Scientist: A tyrosine on a strand, beside two helices, marks this site on our target, a bacterial YafQ family toxin from a type II toxin-antitoxin system. The binder is a nanobody, numbered sequentially along its chain.

The target sequence is: MRRAKYTTRFSKDLKREGKSPNNKELELRLQPIIDLLCEDQELPPQLHDHALIGEFLGWRELHVKPDLLLIYKKVGEEWLELLRLGSHSEIFG

The starting binder is: QLQLVESGGGLVQAGGSMRLSCAASRNILLLEMGWHRQAPGKQRELVAKIFLIDIDYADSVKGRFTISRDNTKNTVYLQMNSLKVEDTAVYYCAASYISTGEKYWGQGTQVTVSS

The two are predicted to dock like this:
């Protein structure tokens, strides 16, 4: 089982998104997804999990909601890094 | 339901040290965790809080107390050094959901500092 860790940017993203009225109970929605990732288990297909390319090579994206993206990467067998949380425009601008 | 269980309290002499632990029944990574205390006849007050990398302390404990967490054990700690009689209180672990504002409390653990 991987350990989750996060960046300063993810911390800011989570604070911003958690205060949005559109994201009630965000922690409860997000935690099961993080658990599946830490356990290296198959994700539900509706999350549309996929690898990113170009300048984001090595990162993965999934959709917590249609326009709420979790950007992450797995490092070795020990770590899950939570990198970004936000809309497509917020993250990729 | 999120459940919080404190441990580590007891009797200690002034100048001594003590470590409190708070075990959570669910993952705490995305929660604001904290310690509060309530002395007899006083209102419950914030002692320390931690959210991801952000840590904040009450002025009365800065430099003496350290909050930390181990997310793999779903546990939050309060290391209390240079204890004073004024630190005598019931210490409560608290967890907050940012998105709903809901707050969850442990049952509390007594810390008694004798002179």
């Amino acid at each position: 089982m991987r350990r989750a860790k996060y960046t300063t940017r993810f911390s800011k993203d989570l604070k911003r998104e958690g205060k949005s009225p559109n994201n009630k109970e965000l922690e409860l929605r997000l935690q099961p997804i993080i658990d599946l990732l830490c356990e290296d288990q198959e994700l539900p297909p509706q999350l549309h999990d996929h690898a990113l390319i170009g300048e984001f090579l090595g990162w993965r994206e999934l959709h917590v909601k249609p326009d709420l993206l979790l950007i992450y990467k797995k490092v070795g067998e020990e770590w899950l890094e939570l990198l970004r949380l936000g809309s497509h425009s917020e993250i990729f601008g | 339901q999120l459940q919080l269980v404190e441990s580590g309290g007891g009797l200690v002499q002034a100048g001594g040290s003590m470590r409190l632990s708070c075990a959570a029944s669910r993952n705490i990574l995305l929660l604001e965790m904290g310690w509060h205390r309530q002395a007899p006849g006083k209102q419950r007050e914030l002692v320390a809080k931690i959210f991801l990398i952000d840590i904040d302390y009450a002025d009365s404990v800065k430099g003496r107390f350290t909050i930390s967490r181990d997310n793999t054990k779903n546990t939050v700690y309060l290391q209390m050094n240079s204890l004073k009689v004024e630190d005598t209180a019931v210490y409560y672990c608290a967890a907050s959901y940012i998105s709903t504002g809901e707050k969850y409390w442990g049952q509390g653990t007594q810390v008694t500092v004798s002179s």

Colleague: The structures and the changes in binding all come from computation, and none is measured.

Scientist: Binder Phe51 touches target Leu14 and Lys15, while binder Ser99 hydrogen-bonds along target Glu25, Leu26 and Glu27. If we swap in p.Phe51Glu + p.Ser99Tyr, does the binder hold on any differently?

Colleague: Yes, it is predicted to lose hold, so the starting design remains our reference. No reliable pose emerges. Tyrosine may be too bulky for serine's niche, but either replacement could be responsible.

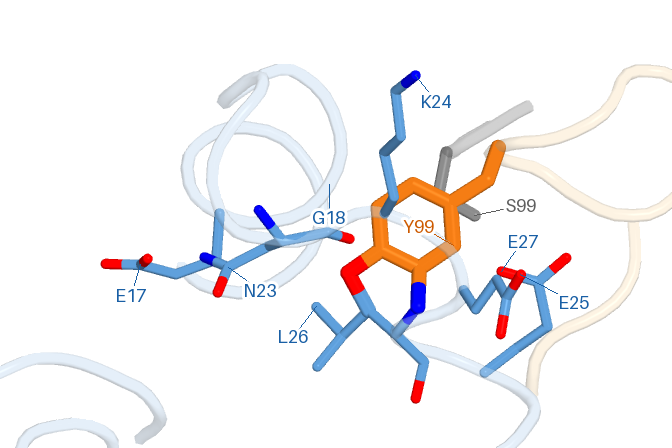
Binder p.Ser99Tyr near target Glu25, Leu26 and Glu27, with the old side chain gray, the new one orange and target residues blue. Only one of the repeated predictions is pictured each time, with dashes for its possible hydrogen bonds; some don't hold up in repeat predictions, and the text doesn't count them.

Scientist: Binder Tyr97, in CDR3 with Ser99, rests against target Glu27 and Leu28. Can I order p.Tyr97Phe + p.Ser99Lys without worrying about losing binding?

Colleague: No, predicted binding drops, and the candidate's placement is uncertain. Lysine may be too long to reproduce serine's hydrogen bonds, though tyrosine's lost hydroxyl could also matter.

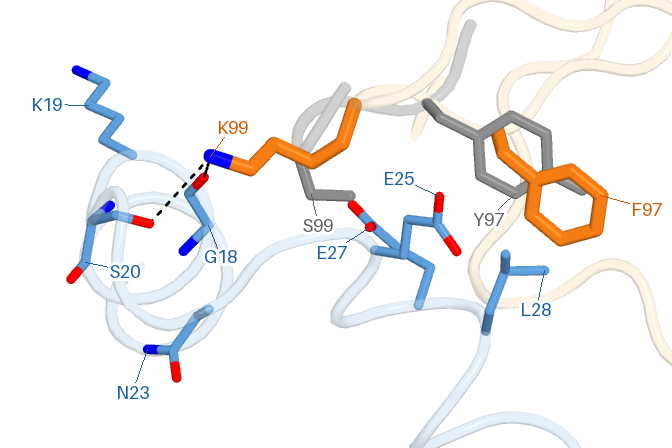
Binder p.Tyr97Phe + p.Ser99Lys near target Glu25, Glu27 and Leu28.

Scientist: The binder's Leu30, in CDR1, nestles among the target's Leu14, Glu27, Leu30 and Ile34. After p.Leu30Pro, how well does it bind?

Colleague: Less well, the model suggests, with no dependable pose. Proline probably fills this largely hydrophobic patch poorly and may bend the loop.

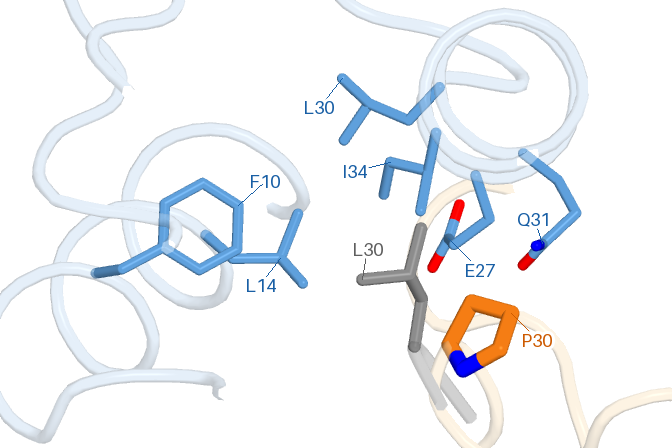
Binder p.Leu30Pro among target Leu14, Leu30 and Ile34.

Scientist: Binder Asn27 touches target Gln31. Does replacing it along with that same leucine, as p.Asn27Leu + p.Leu30His, change the hold?

Colleague: Yes, the predicted hold weakens. The new contacts are uncertain. Burying polar histidine among hydrophobic residues is a plausible cost, but its effect isn't isolated.

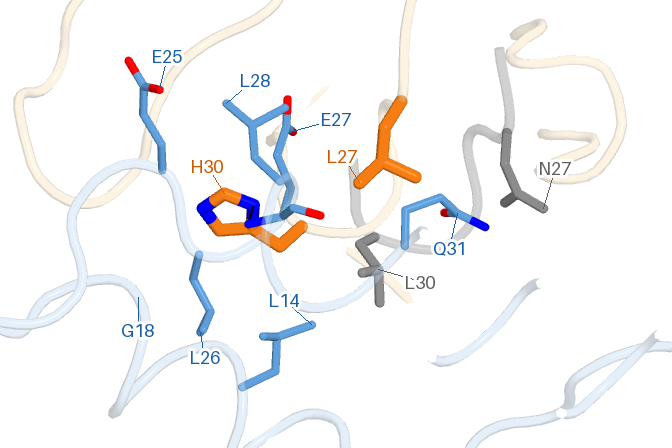
Binder p.Asn27Leu + p.Leu30His near target Leu14, Glu27 and Gln31.

Scientist: Binder Thr100, in CDR3, leans on target Glu25. Can I order p.Thr100Ser without losing binding?

Colleague: Yes, predicted binding improves greatly, and this becomes the reference. Ser100 makes no lasting target contact, but binder Leu30 gains target Gln31 and binder Ser99 settles against target Leu26. Binder Leu52 loses its backbone hydrogen bond to target Tyr6. Removing a methyl group may let the loop sit better, though the contacts don't explain so large a gain.

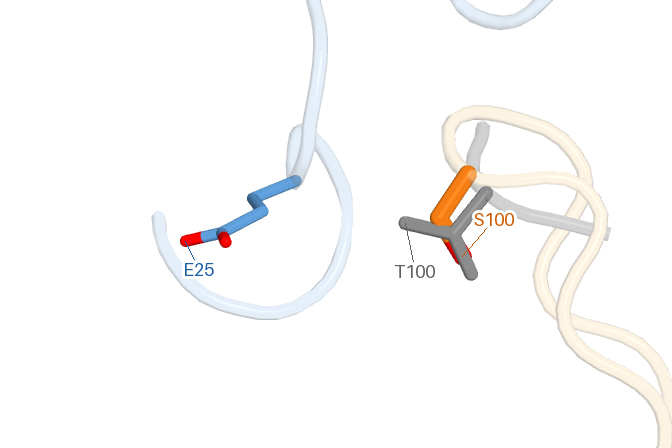
Binder p.Thr100Ser beside target Glu25.

Scientist: With Ser100 kept, how well does it bind after p.Asn27Ser, at the contact with target Gln31?

Colleague: About as well as before, by prediction, so the reference keeps Asn27. Serine adds a hydrogen bond to target Gln31, which may merely replace one with water.

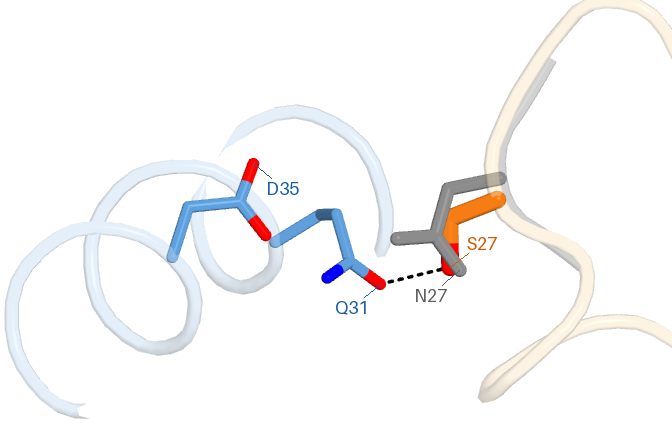
Binder p.Asn27Ser near target Gln31 and Asp35.

Scientist: Binder Ile98 touches target Gly18, and its backbone bonds to target Glu27, where binder Tyr97 also rests. Does p.Tyr97Ala + p.Ile98Gln alter the hold?

Colleague: Yes, the computed hold is far weaker, and no trustworthy pose remains. Together these replacements remove much of CDR3's hydrophobic surface, which probably supports the loop against the target.

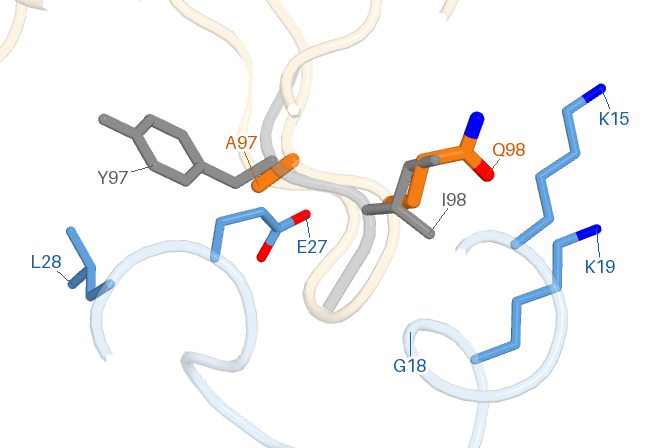
Binder p.Tyr97Ala + p.Ile98Gln, laid onto the earlier design's pose, near target Gly18, Glu27 and Leu28.

Scientist: Binder Asp54, in CDR2, forms a salt bridge with target Lys15. Can I safely order p.Asn27Ser + p.Asp54Trp, which also revisits the contact with target Gln31?

Colleague: Yes, binding is expected to improve, and both replacements enter the reference. Ser27 again hydrogen-bonds to target Gln31, while Trp54 lies across target Ser11, Lys12 and Lys15. Since Ser27 alone is neutral, tryptophan probably supplies the gain. Lysines have long hydrocarbon stems, and covering them with a broad ring may be worth more than the salt bridge.

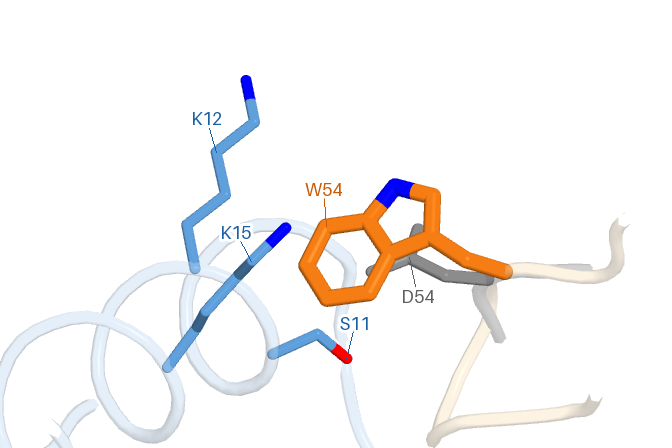
Binder p.Asp54Trp beside target Ser11, Lys12 and Lys15.

Scientist: Binder Leu29, in CDR1, contacts target Ala4, Ile34 and the strand tyrosine, Tyr6, to which its backbone also bonds. How is binding after p.Leu29Trp?

Colleague: It is predicted to be weaker. Trp29 reaches target Leu82 and hydrogen-bonds to target Gln31, but the backbone bond to Tyr6 disappears, and binder Leu30 leaves target Leu14. The large ring may displace the loop.

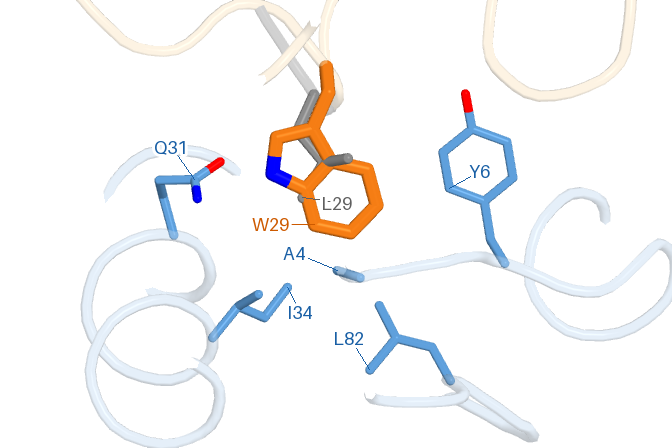
Binder p.Leu29Trp among target Tyr6, Gln31, Ile34 and Leu82.

Scientist: Binder Ser99 sits against target Gly18 and bonds along target Glu25 to Glu27. Does p.Ser99Arg alone change the hold?

Colleague: Yes, the modelled hold falls sharply, with no credible pose. The nearby glutamates might seem to invite a positive charge, but serine bonds largely to the target's backbone, at a distance probably too short for arginine.

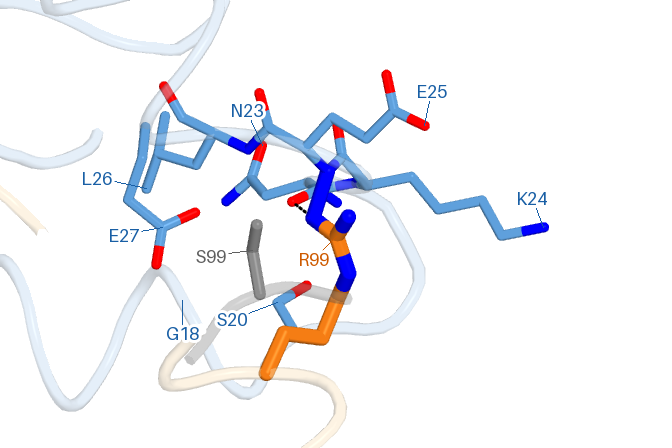
Binder p.Ser99Arg near target Gly18, Glu25 and Glu27.

Scientist: Binder Ser27 hydrogen-bonds to target Gln31. Can I order p.Ser27Phe without sacrificing binding?

Colleague: No, computed binding drops. The ring touches target Gln31 and Asp35 without the hydrogen bond, and binder Leu29 loses target Ala4. This polar spot seems ill suited to a bulky aromatic.

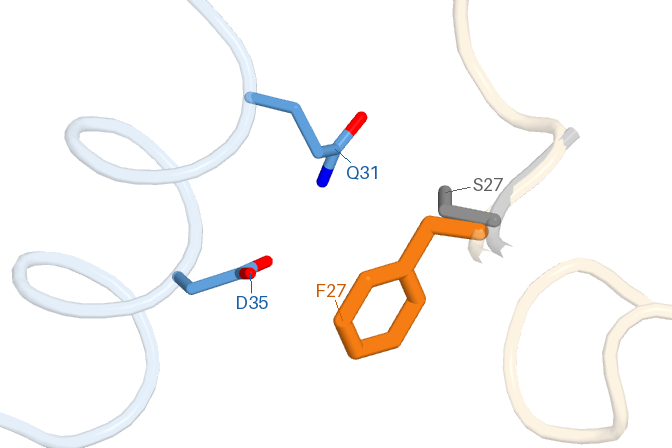
Binder p.Ser27Phe beside target Gln31 and Asp35.

Scientist: Back at binder Leu29, against target Ala4, Tyr6 and Ile34, how well does p.Leu29Phe bind?

Colleague: Better, according to the prediction, and it becomes the reference. Phe29 keeps those contacts, including the backbone bond to Tyr6, and adds target Leu82. Binder Leu30 also gains target Phe10. Phenylalanine apparently fills the hydrophobic pocket without the disturbance tryptophan causes.

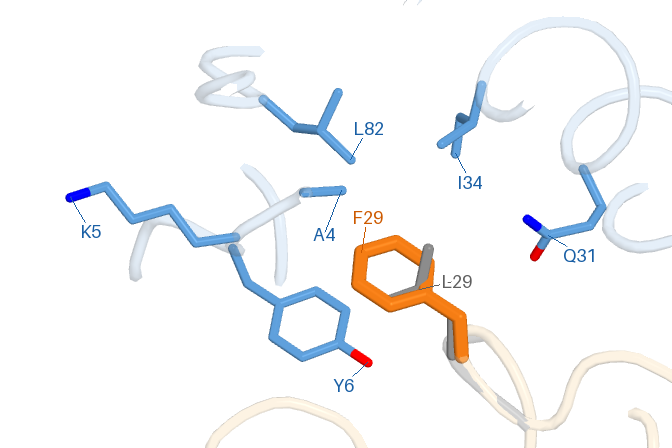
Binder p.Leu29Phe among target Ala4, Tyr6, Ile34 and Leu82.

Scientist: Binder Ile53, in CDR2, meets target Tyr6, Thr8 and Ser11, while binder Ser99 still bonds along target Glu25 to Glu27. Does p.Ile53Gln + p.Ser99Asp hold differently?

Colleague: Yes, far more weakly in the model, which cannot place it reliably. Aspartate may be repelled by the target's glutamates, and glutamine may also sacrifice hydrophobic contact.

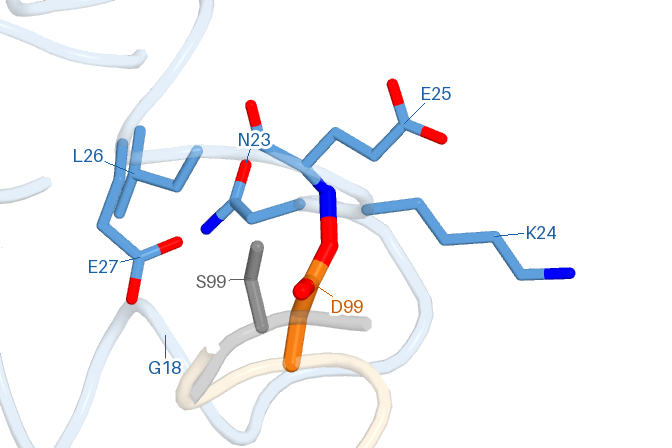
Binder p.Ser99Asp near target Glu25, Leu26 and Glu27.

Scientist: Binder Ser27 bonds to target Gln31, and binder Phe29 fills the pocket by target Ile34. Can I order p.Ser27Tyr + p.Phe29Asn without concern?

Colleague: No, expected binding drops steeply. Tyr27 touches target Gln31 and Asp35. Asn29 hydrogen-bonds to target Tyr6 and Gln31 but gives up the hydrophobic contacts. Those bonds probably cannot repay an emptied pocket, though Tyr27 may share the blame.

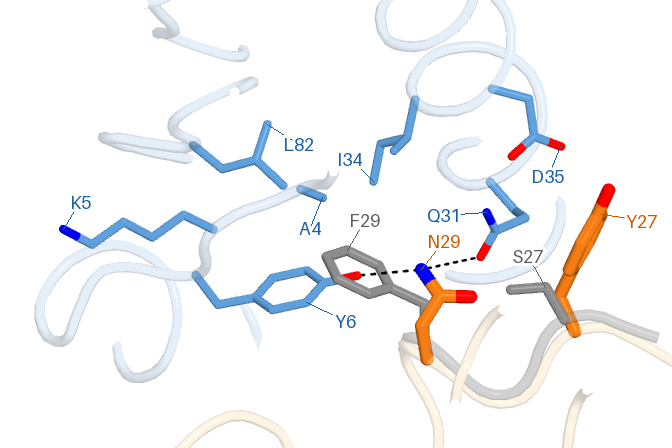
Binder p.Ser27Tyr + p.Phe29Asn near target Tyr6, Gln31, Ile34 and Asp35.

Scientist: Binder Leu52, in CDR2, presses against target Tyr6, Ser11 and Leu14. After p.Leu52Gly, how well does it bind?

Colleague: Less well, as modelled. Glycine makes a backbone hydrogen bond to target Tyr6, but having no side chain, it probably leaves a gap between the target's strand and helix.

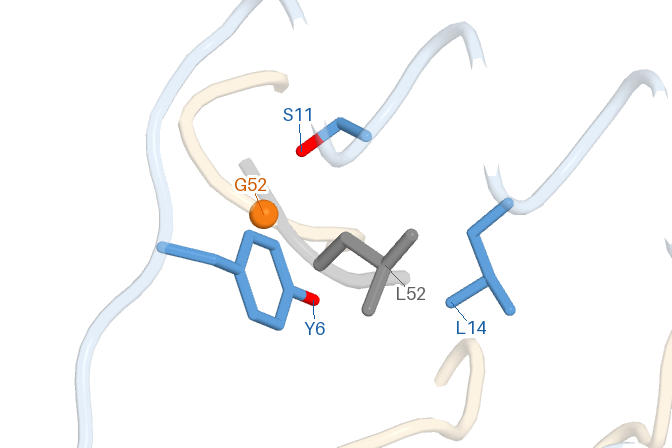
Binder p.Leu52Gly near target Tyr6, Ser11 and Leu14.

Scientist: If we swap in p.Leu52Pro at those same contacts, does the hold differ from the reference?

Colleague: Yes, it is predicted to loosen. Proline retains target Tyr6 and Ser11 but misses Leu14, and binder framework residue Arg69 loses its hydrogen bond to Tyr6. Glycine shares both losses, suggesting that leucine's reach helps seat this region.

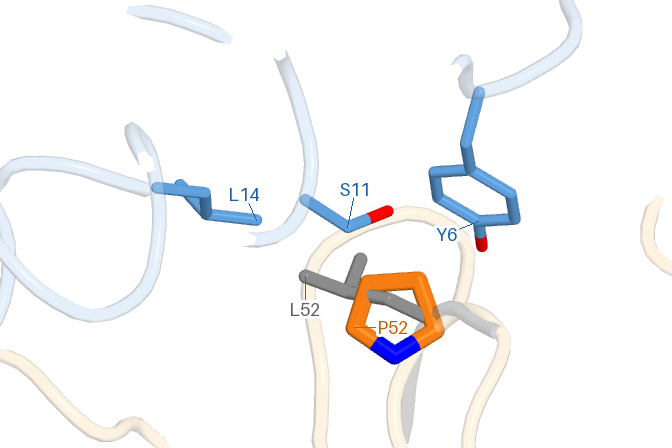
Binder p.Leu52Pro near target Tyr6, Ser11 and Leu14.

Scientist: Returning to the binder's bond with target Gln31 and its ring in the pocket, is p.Ser27Thr + p.Phe29Tyr safe to order?

Colleague: No, predicted binding is much poorer. Thr27 touches target Gln31 without hydrogen-bonding. Tyr29 bonds to target Asp35 and the Gln31 backbone but loses target Ala4 and Leu82. Its hydroxyl may draw the ring toward polar partners, though the replacements' effects can't be separated.

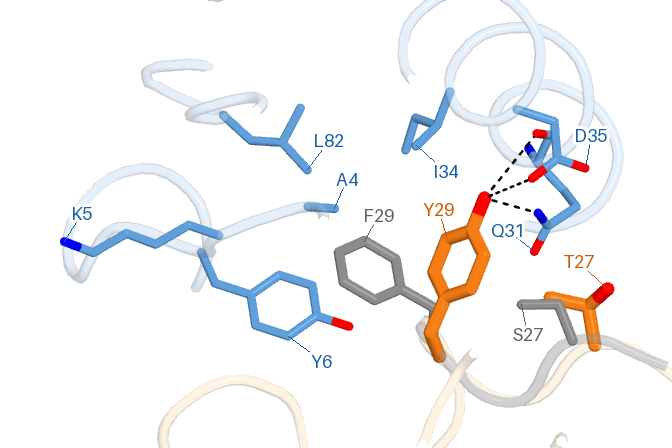
Binder p.Ser27Thr + p.Phe29Tyr near target Ala4, Gln31, Asp35 and Leu82.

Scientist: Binder Ile53 lies against target Tyr6, Thr8 and Ser11. How is binding after p.Ile53Leu?

Colleague: It is computed to be weaker. Leucine touches the same residues, so the contacts don't explain it. Isoleucine's branching near the backbone may simply fit better.

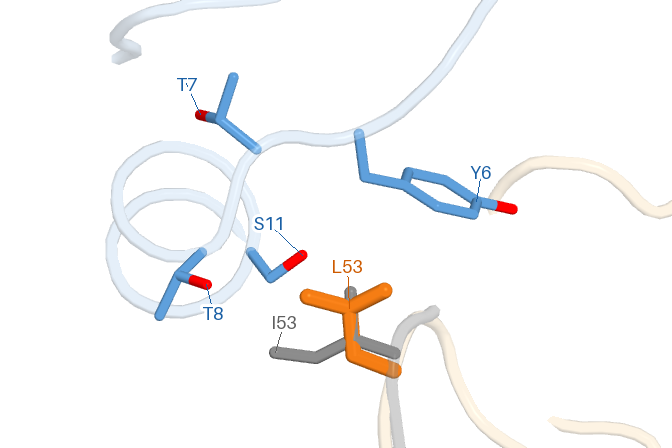
Binder p.Ile53Leu beside target Tyr6, Thr8 and Ser11.

Scientist: Binder Tyr97 covers target Glu27 and Leu28, next to the hydrogen bonds of binder Ser99. Does p.Tyr97Leu + p.Ser99Thr change the hold?

Colleague: Yes, the predicted hold is far weaker. Leu97 misses target Leu28, Thr99 loses the bond to the target's Leu26 backbone, and binder Ile98 leaves target Gly18. The missing ring, the added methyl group or both may shift CDR3.

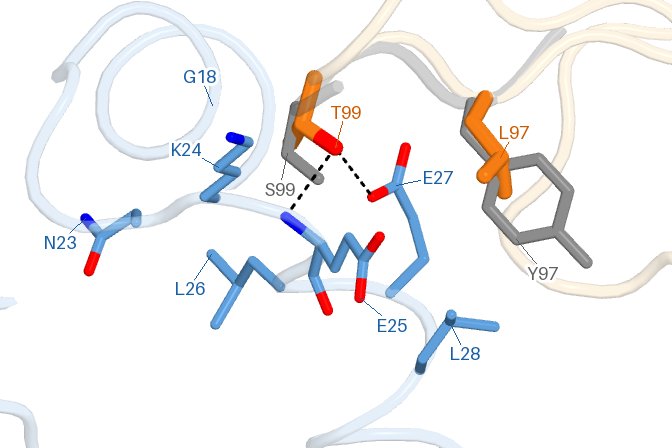
Binder p.Tyr97Leu + p.Ser99Thr near target Gly18, Leu26, Glu27 and Leu28.

Scientist: Which candidate comes out best overall?

Colleague: The one carrying p.Asn27Ser + p.Leu29Phe + p.Asp54Trp + p.Thr100Ser. It is predicted to bind far better than the start, with a confidently modelled interface.

Its sequence is: QLQLVESGGGLVQAGGSMRLSCAASRSIFLLEMGWHRQAPGKQRELVAKIFLIWIDYADSVKGRFTISRDNTKNTVYLQMNSLKVEDTAVYYCAASYISSGEKYWGQGTQVTVSS

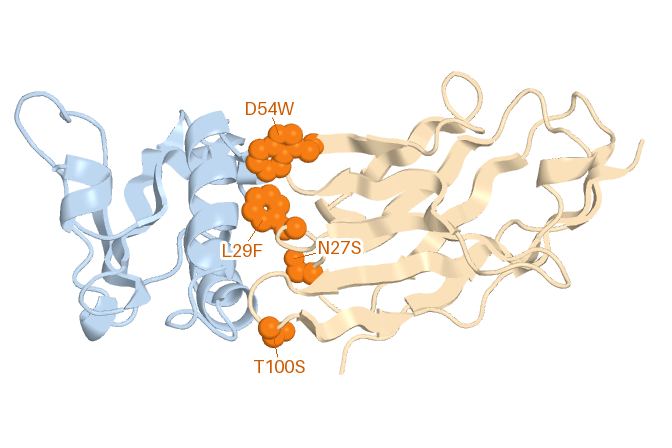
The whole final complex, with the target pale blue, the binder pale orange and side chains that differ from the start as orange spheres.

Scientist: So what does this target want from a binder?

Colleague: In CDR1, the predictions favor Phe29 in the pocket formed by target Ala4, Tyr6, Ile34 and Leu82, with binder Leu30 against the helices and a small polar residue at binder position 27. In CDR2, they favor aliphatic Leu52 and Ile53 around target Tyr6, and Trp54 across the target's lysines. In CDR3, they favor Ser99 bonding along target Glu25 to Glu27, a small Ser100 beside it, and keeping Tyr97 and Ile98, although evidence for those two comes only from paired replacements.

On the binder, they argue against bulk or charge at 99, aromatics at 27, oversized or polar side chains at 29, proline at 30 and shortening at 52. An added hydrogen bond is not expected to make up for lost hydrophobic fit here.